How do you grip an extended stretch of protein that presents polar backbone groups and greasy side chains together, with charged residues close by? That was the problem posed by this site on the cell division protein ZapA, and the binder was a nanobody. Every structure and outcome here was computed, and none was measured.

The target sequence was: MAQVMLDIGGRPHAVACRDGEESRVRMLGAMLAERWPVADRAAGGLSAERAMLFVALMLADDLDEAAHRPPEGAAVSEIALTRIADRLEGLAQALEQSPLEQSPPSA

The starting nanobody was: QWQLVESGGGLVQAGGSLRLSCTASGFTVSKHVTGWYRQTAGNEREWVAFIDTGGVTTYADSVKGRFTISRDNAKNTVYLQMNSLKPEDTAVYYCAAYEIGSPDPSWGQGTPVTVSS

Predicted starting complex, target first:
């Protein structure tokens, strides 16, 4: 039995794993940590539990998209890219932090 | 019966260095996440640095590049080398270790560190 420390959003999480699984658990933790800033802002910065719920929803969304990948790549890739862009646009605007949308923060 | 005993704290001038030691009994430090928290007056304890079972280290942003955690398995001891100390580093430093399956660490008694300007 091994144990790793995950730093997710500045919060320490000690996680037990099987010997040899340490690098994989750290990689999974990094996927959570990568999504934390967006999720924490969506949760209003007030609840680590709610921020983690939003991280889980972001991952579930990614999983659902991967499960519904269309069979014809070229034409579907164009549509899929548009949907991804729309999602990122919506998330960024909900967070009021979208440099892609030319919404200047202060001027 | 896990016991963690810190030592090495004291008074040091800003820019100076200290090395803290944490000797463990009742468990093997190399089989648990171990590390350091600190507490300033009127505040909750904050984590500082950890070393995991594989020897991988994690640091709080406020101490990265200045503090180094290490482990001596033969002595069952964890160290915190603190360099370039600032008055903001003044705190009681606690050794911590996580029992398997526990979300909260076991604590030592603490060793005070004062950094004077």
């Amino acid at each position: 039995m091994a144990q790793v420390m995950l730093d997710i959003g500045g919060r320490p999480h000690a996680v037990a794993c099987r010997d040899g699984e340490e690098s994989r658990v750290r990689m999974l933790g990094a996927m959570l940590a990568e999504r934390w800033p967006v999720a924490d802002r969506a949760a209003g910065g007030l609840s680590a539990e709610r921020a983690m719920l939003f991280v889980a929803l972001m991952l579930a969304d990614d999983l659902d998209e991967a499960a519904h990948r269309p069979p014809e790549g070229a034409a579907v890739s164009e549509i899929a890219l548009t949907r991804i862009a729309d999602r990122l646009e919506g998330l960024a605007q909900a967070l009021e932090q979208s440099p892609l949308e030319q919404s200047p923060p202060s001027a | 019966q896990w016991q963690l005993v810190e030592s090495g704290g004291g008074l040091v001038q800003a820019g100076g260095s200290l090395r803290l030691s944490c000797t463990a009994s009742g468990f093997t430090v190399s089989k648990h996440v171990t590390g350091w928290y600190r507490q300033t007056a009127g505040n909750e304890r904050e984590w500082v640095a950890f070393i995991d079972t594989g020897g991988v280290t994690t640091y709080a942003d406020s101490v990265k590049g200045r503090f180094t955690i290490s482990r001596d398995n033969a002595k069952n001891t964890v160290y915190l080398q603190m360099n370039s100390l600032k008055p903001e580093d003044t705190a009681v430093y606690y050794c911590a270790a996580y029992e398997i399956g526990s979300p909260d660490p076991s604590w030592g008694q603490g060793t005070p560190v004062t950094v004077s300007s």

Numbering ran sequentially along each chain, without an antibody scheme. At the outset, binder V33, T53 and Y98 made backbone hydrogen bonds with Q3, on a target strand. Binder V33, F50 and Y98 surrounded target M5, W47 lay against target D7 and P12, and D52 and V56 met R26 on a target helix. Each candidate was one mutation of the incumbent, the best design so far, and was judged against it.

The takeaway for Y98R was that predicted binding deteriorated sharply. This CDR3 tyrosine had rested on target M5 and A14, and with arginine the nanobody could not be placed reliably. A flexible, charged side chain probably made a poor cover for that nonpolar patch.

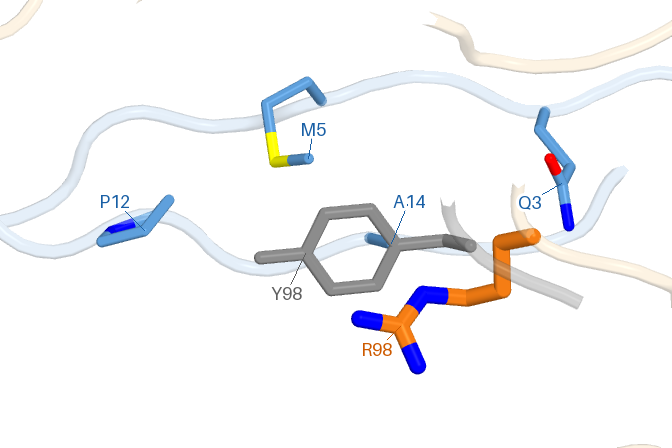
Y98R is shown with target Q3, M5, P12 and A14, with the old side chain gray, the new one orange and target residues blue. In every panel, a dashed line is a polar contact in that particular model; only those that persist from model to model count as bonds in the text.

On the next prediction, I100Y made binding stronger. In CDR3, isoleucine had leaned only on target Q3. Tyrosine kept that contact, reached target M1 and A16, and hydrogen-bonded to the M1 backbone, so its greater reach plausibly explained the gain. This candidate became the incumbent.

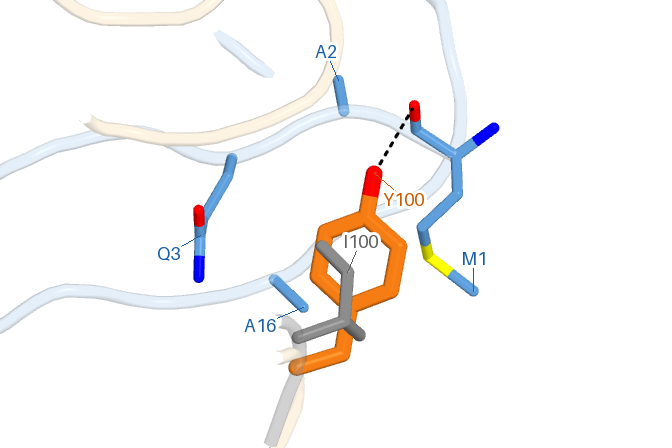
I100Y is shown with target M1, A2, Q3 and A16.

For V56N, predicted affinity came out about level, and the incumbent stayed. Either side chain at this CDR2 position lay against target R26, suggesting that the contact did not require a hydrophobic residue.

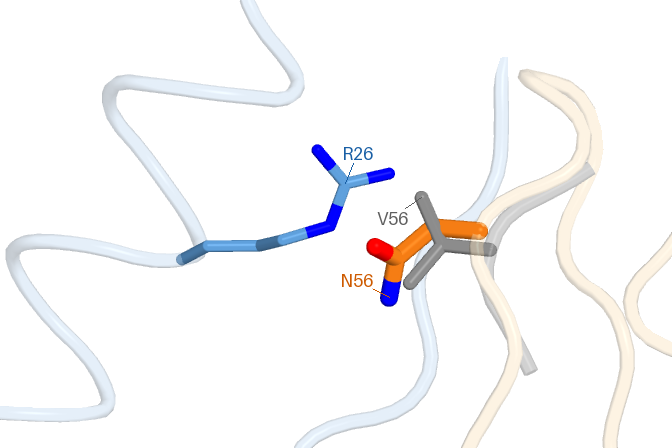
V56N is shown with target R26.

With H32N, the modelled binder held the target less firmly. Histidine and asparagine alike only grazed target Q3 from CDR1, but binder F50 lost its contact with target P12. The cost may therefore have been indirect.

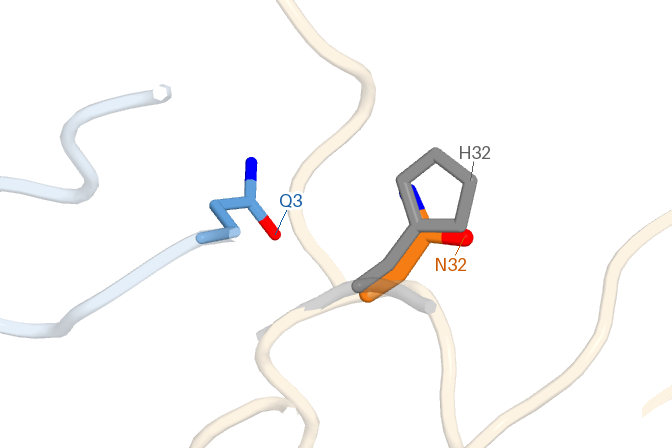
H32N is shown with target Q3.

After Y98Q, predicted affinity was far lower, and no dependable arrangement of the complex emerged. Glutamine is neutral, so charge alone could not explain the trouble at this position. Losing the ring over target M5 and A14 seemed the likelier cause.

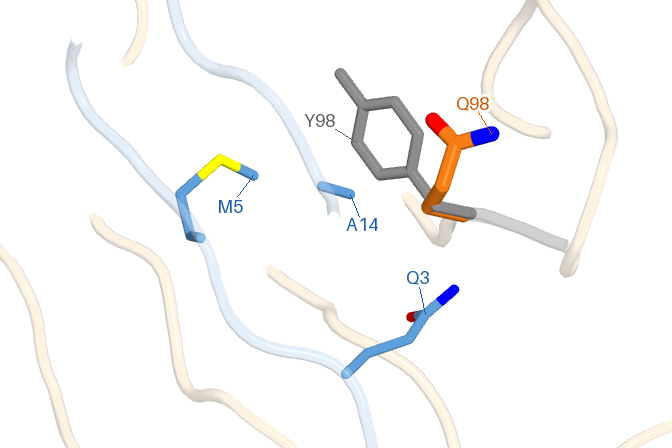
Y98Q is shown with target Q3, M5 and A14.

The verdict on T58I was that predicted binding improved. Threonine, in CDR2, had merely brushed target M5 and D7, whereas isoleucine settled against M5. Exchanging a hydroxyl for more hydrocarbon probably suited the greasy methionine. The new incumbent carried I100Y+T58I.

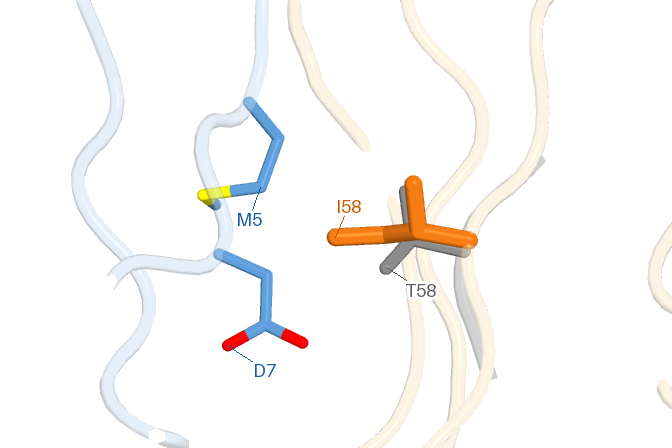
T58I is shown with target M5 and D7.

As predicted here, Y98I made binding much weaker. Isoleucine kept the backbone hydrogen bond to target Q3 and the contact with A14 but lost M5, while binder V33 lost target V4. Being hydrophobic was apparently not enough without tyrosine's size and shape.

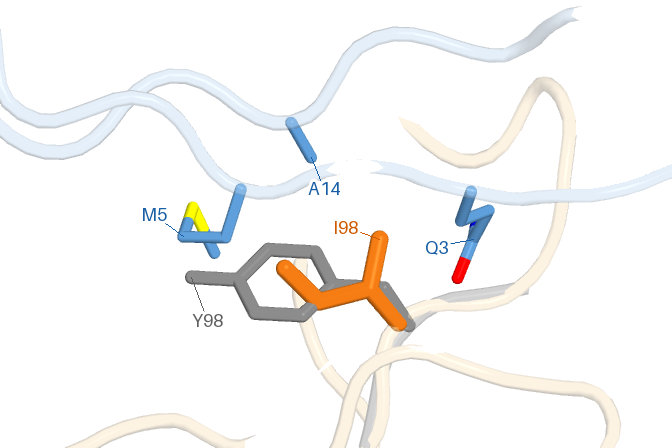
Y98I is shown with target Q3, M5 and A14, with the old binder laid onto the new pose.

For Y98A, computed affinity went steeply down. The backbone hydrogen bond to target Q3 survived, but alanine reached neither M5 nor A14, and a new contact between binder I58 and target D7 did not compensate. That again pointed to the tyrosine side chain.

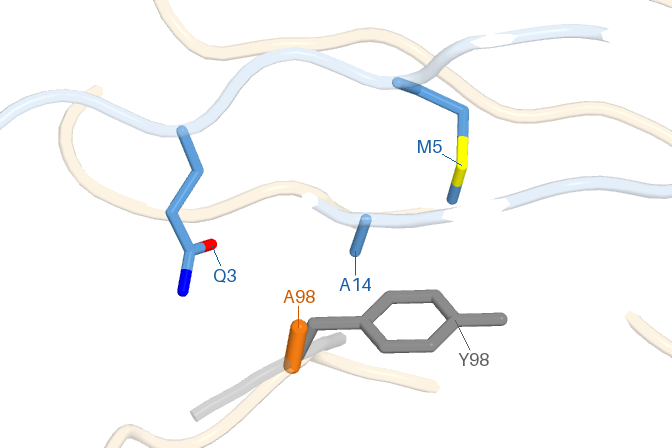
Y98A is shown with target Q3, M5 and A14.

With Y98D, the binder was predicted to hold the target far less firmly, and its placement became uncertain. Aspartate removed the ring and would presumably have been costly to strip of water beside target M5 and A14.

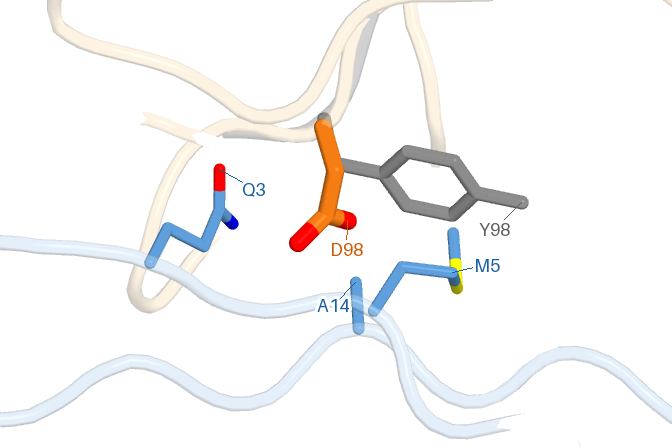
Y98D is shown with target Q3, M5 and A14, with the variant laid onto the incumbent's pose.

After Y100D, expected affinity was lower. In the incumbent, tyrosine had lain against target M1 and Q3 and hydrogen-bonded to the M1 backbone. Aspartate offered only a hydrogen bond to Q3, apparently too little to replace that packing.

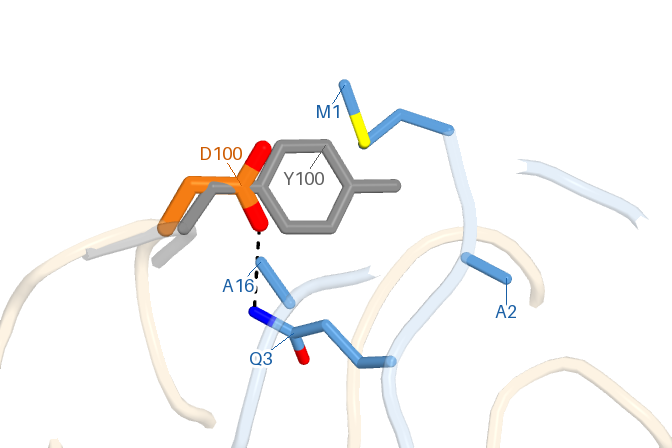
Y100D is shown with target M1, A2, Q3 and A16.

The takeaway for E99S was that predicted binding held roughly steady. This CDR3 glutamate had scarcely met target Q3, while serine made a backbone hydrogen bond to it. The added bond brought no clear benefit, and the incumbent kept E99.

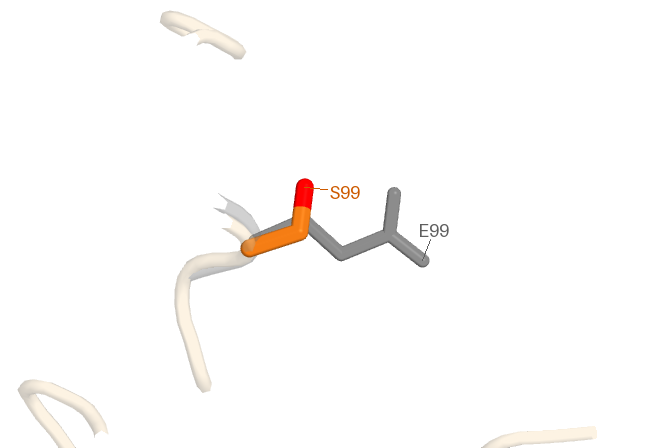
E99S is shown with the old binder laid onto the new pose and no target residue near enough to draw.

By the prediction, F50V made binding much weaker. The CDR2 phenylalanine had spanned target M5 and P12. Valine reached only M5, and binder W47, in the framework, lost target D7. The ring probably both filled space and supported its neighbour.

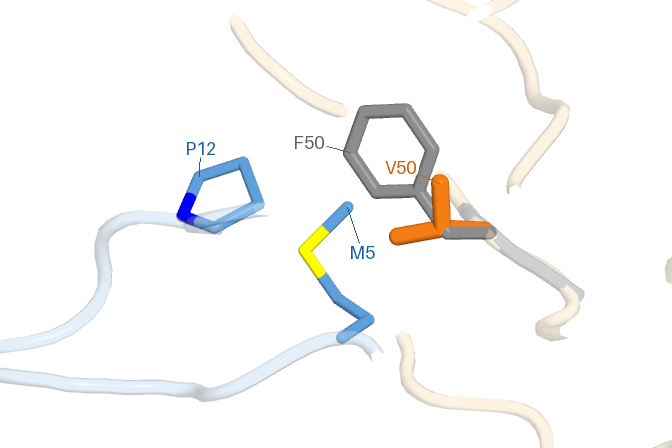
F50V is shown with target M5 and P12, with the old binder laid onto the new pose.

For D52K, predicted affinity fell heavily. Aspartate, in CDR2, had touched target V4 and formed a salt bridge with R26. Lysine left no trustworthy complex to inspect, but repulsion from that arginine was a reasonable inference.

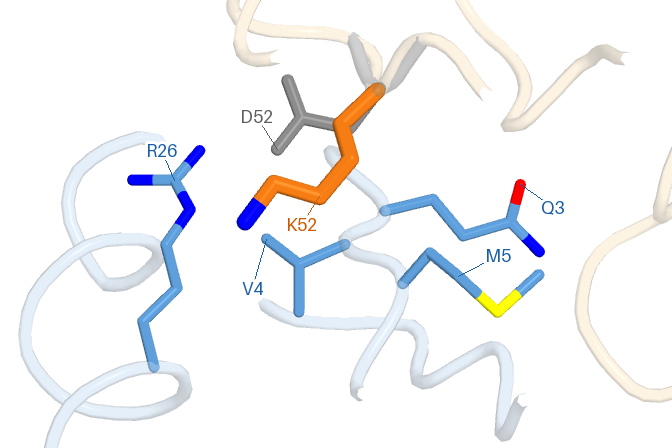
D52K is shown with target Q3, V4, M5 and R26, with the variant laid onto the incumbent's pose.

With G54D, the modelled binder held the target more firmly. Glycine had made no lasting contact from CDR2. Aspartate formed a salt bridge with target R26, and binder D52 gained a hydrogen bond to the backbone of target M5. The new side chain also lay against target E22, a like charge, but the gains evidently outweighed any repulsion. The incumbent became I100Y+T58I+G54D.

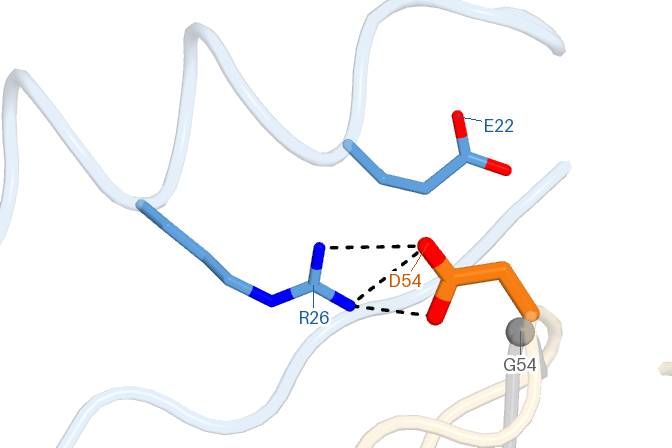
G54D is shown with target E22 and R26.

After D52R, computed affinity was far lower, with no convincing bound arrangement. The mutation removed an aspartate that had engaged target V4, R26 and the M5 backbone. As with lysine, positive charge probably clashed with R26, even with binder D54 nearby.

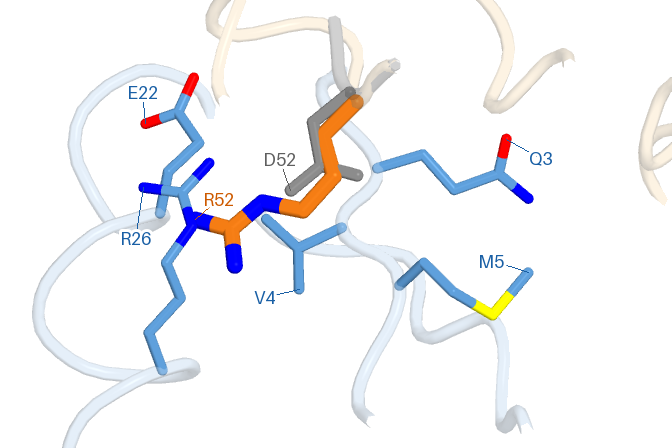
D52R is shown with target Q3, V4, M5, E22 and R26, with the variant laid onto the incumbent's pose.

The verdict on E99G was that predicted binding hardly moved, so the incumbent stood. Like serine, glycine turned a glancing contact with target Q3 into a backbone hydrogen bond. The side chain here seemed to contribute little.

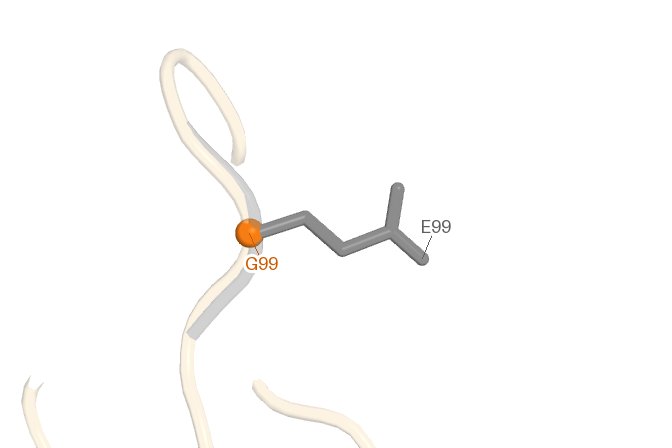
E99G is shown with no target residue near enough to draw.

On its prediction, V33Q made binding much weaker. Valine, in CDR1, had nestled against target Q3, V4 and M5. Glutamine kept the backbone hydrogen bond and the Q3 and M5 contacts but lost V4. Binder F50 also lost target P12, and binder Y100 lost target A16, suggesting that the longer, polar side chain disturbed the wider fit.

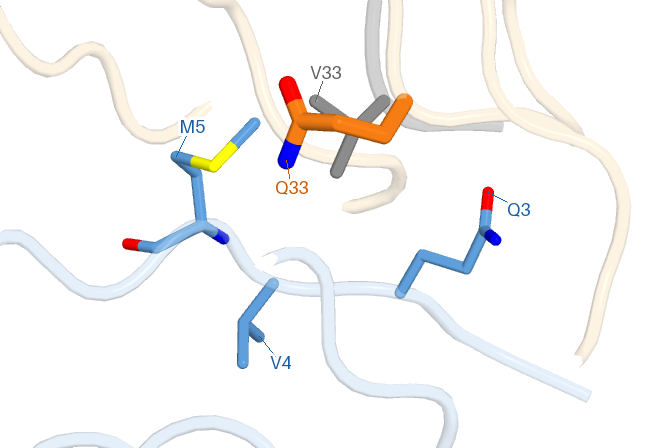
V33Q is shown with target Q3, V4 and M5.

For I58R, predicted affinity went down. Arginine gave up target M5 for D7 without forming a salt bridge, and binder W47 lost its own contact with D7. Approaching an opposite charge apparently did not repay the lost packing.

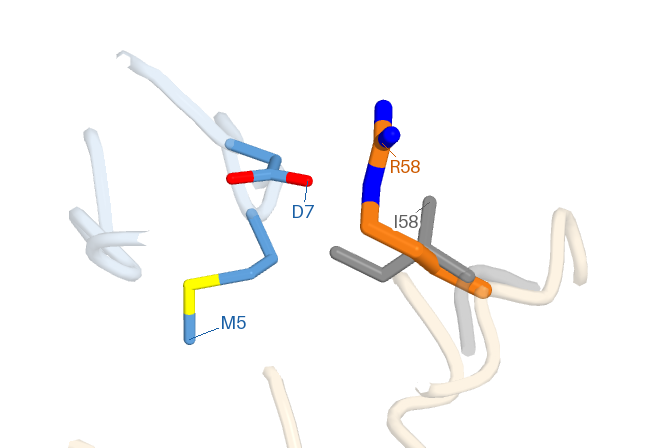
I58R is shown with target M5 and D7.

The best design overall was I100Y+T58I+G54D, which had a confidently modelled interface and was predicted to bind far better than the start.

Its sequence was: QWQLVESGGGLVQAGGSLRLSCTASGFTVSKHVTGWYRQTAGNEREWVAFIDTDGVTIYADSVKGRFTISRDNAKNTVYLQMNSLKPEDTAVYYCAAYEYGSPDPSWGQGTPVTVSS

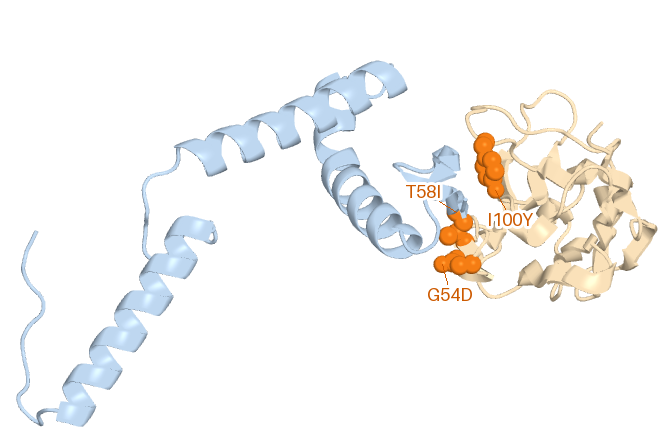
The final complex is shown with the target pale blue, the binder pale orange and the side chains that differ from the start as orange spheres.

So what did this target want? The predictions favored close, nonpolar packing around target M5, supplied by a compact valine at binder position 33, aromatic rings at 50 and 98, and isoleucine at 58. They favored tyrosine at binder position 100, reaching target M1, Q3 and A16, and aspartates at 52 and 54, facing target R26. Binder W47 and T53 added packing and hydrogen bonds to the target backbone, though neither was varied. Binder positions 56 and 99 tolerated the replacements tried, while 32 did better as histidine than as asparagine. The things to avoid in the binder were positive charge at 52 or 58, a long polar side chain at 33, and giving up the rings at 50, 98 or 100.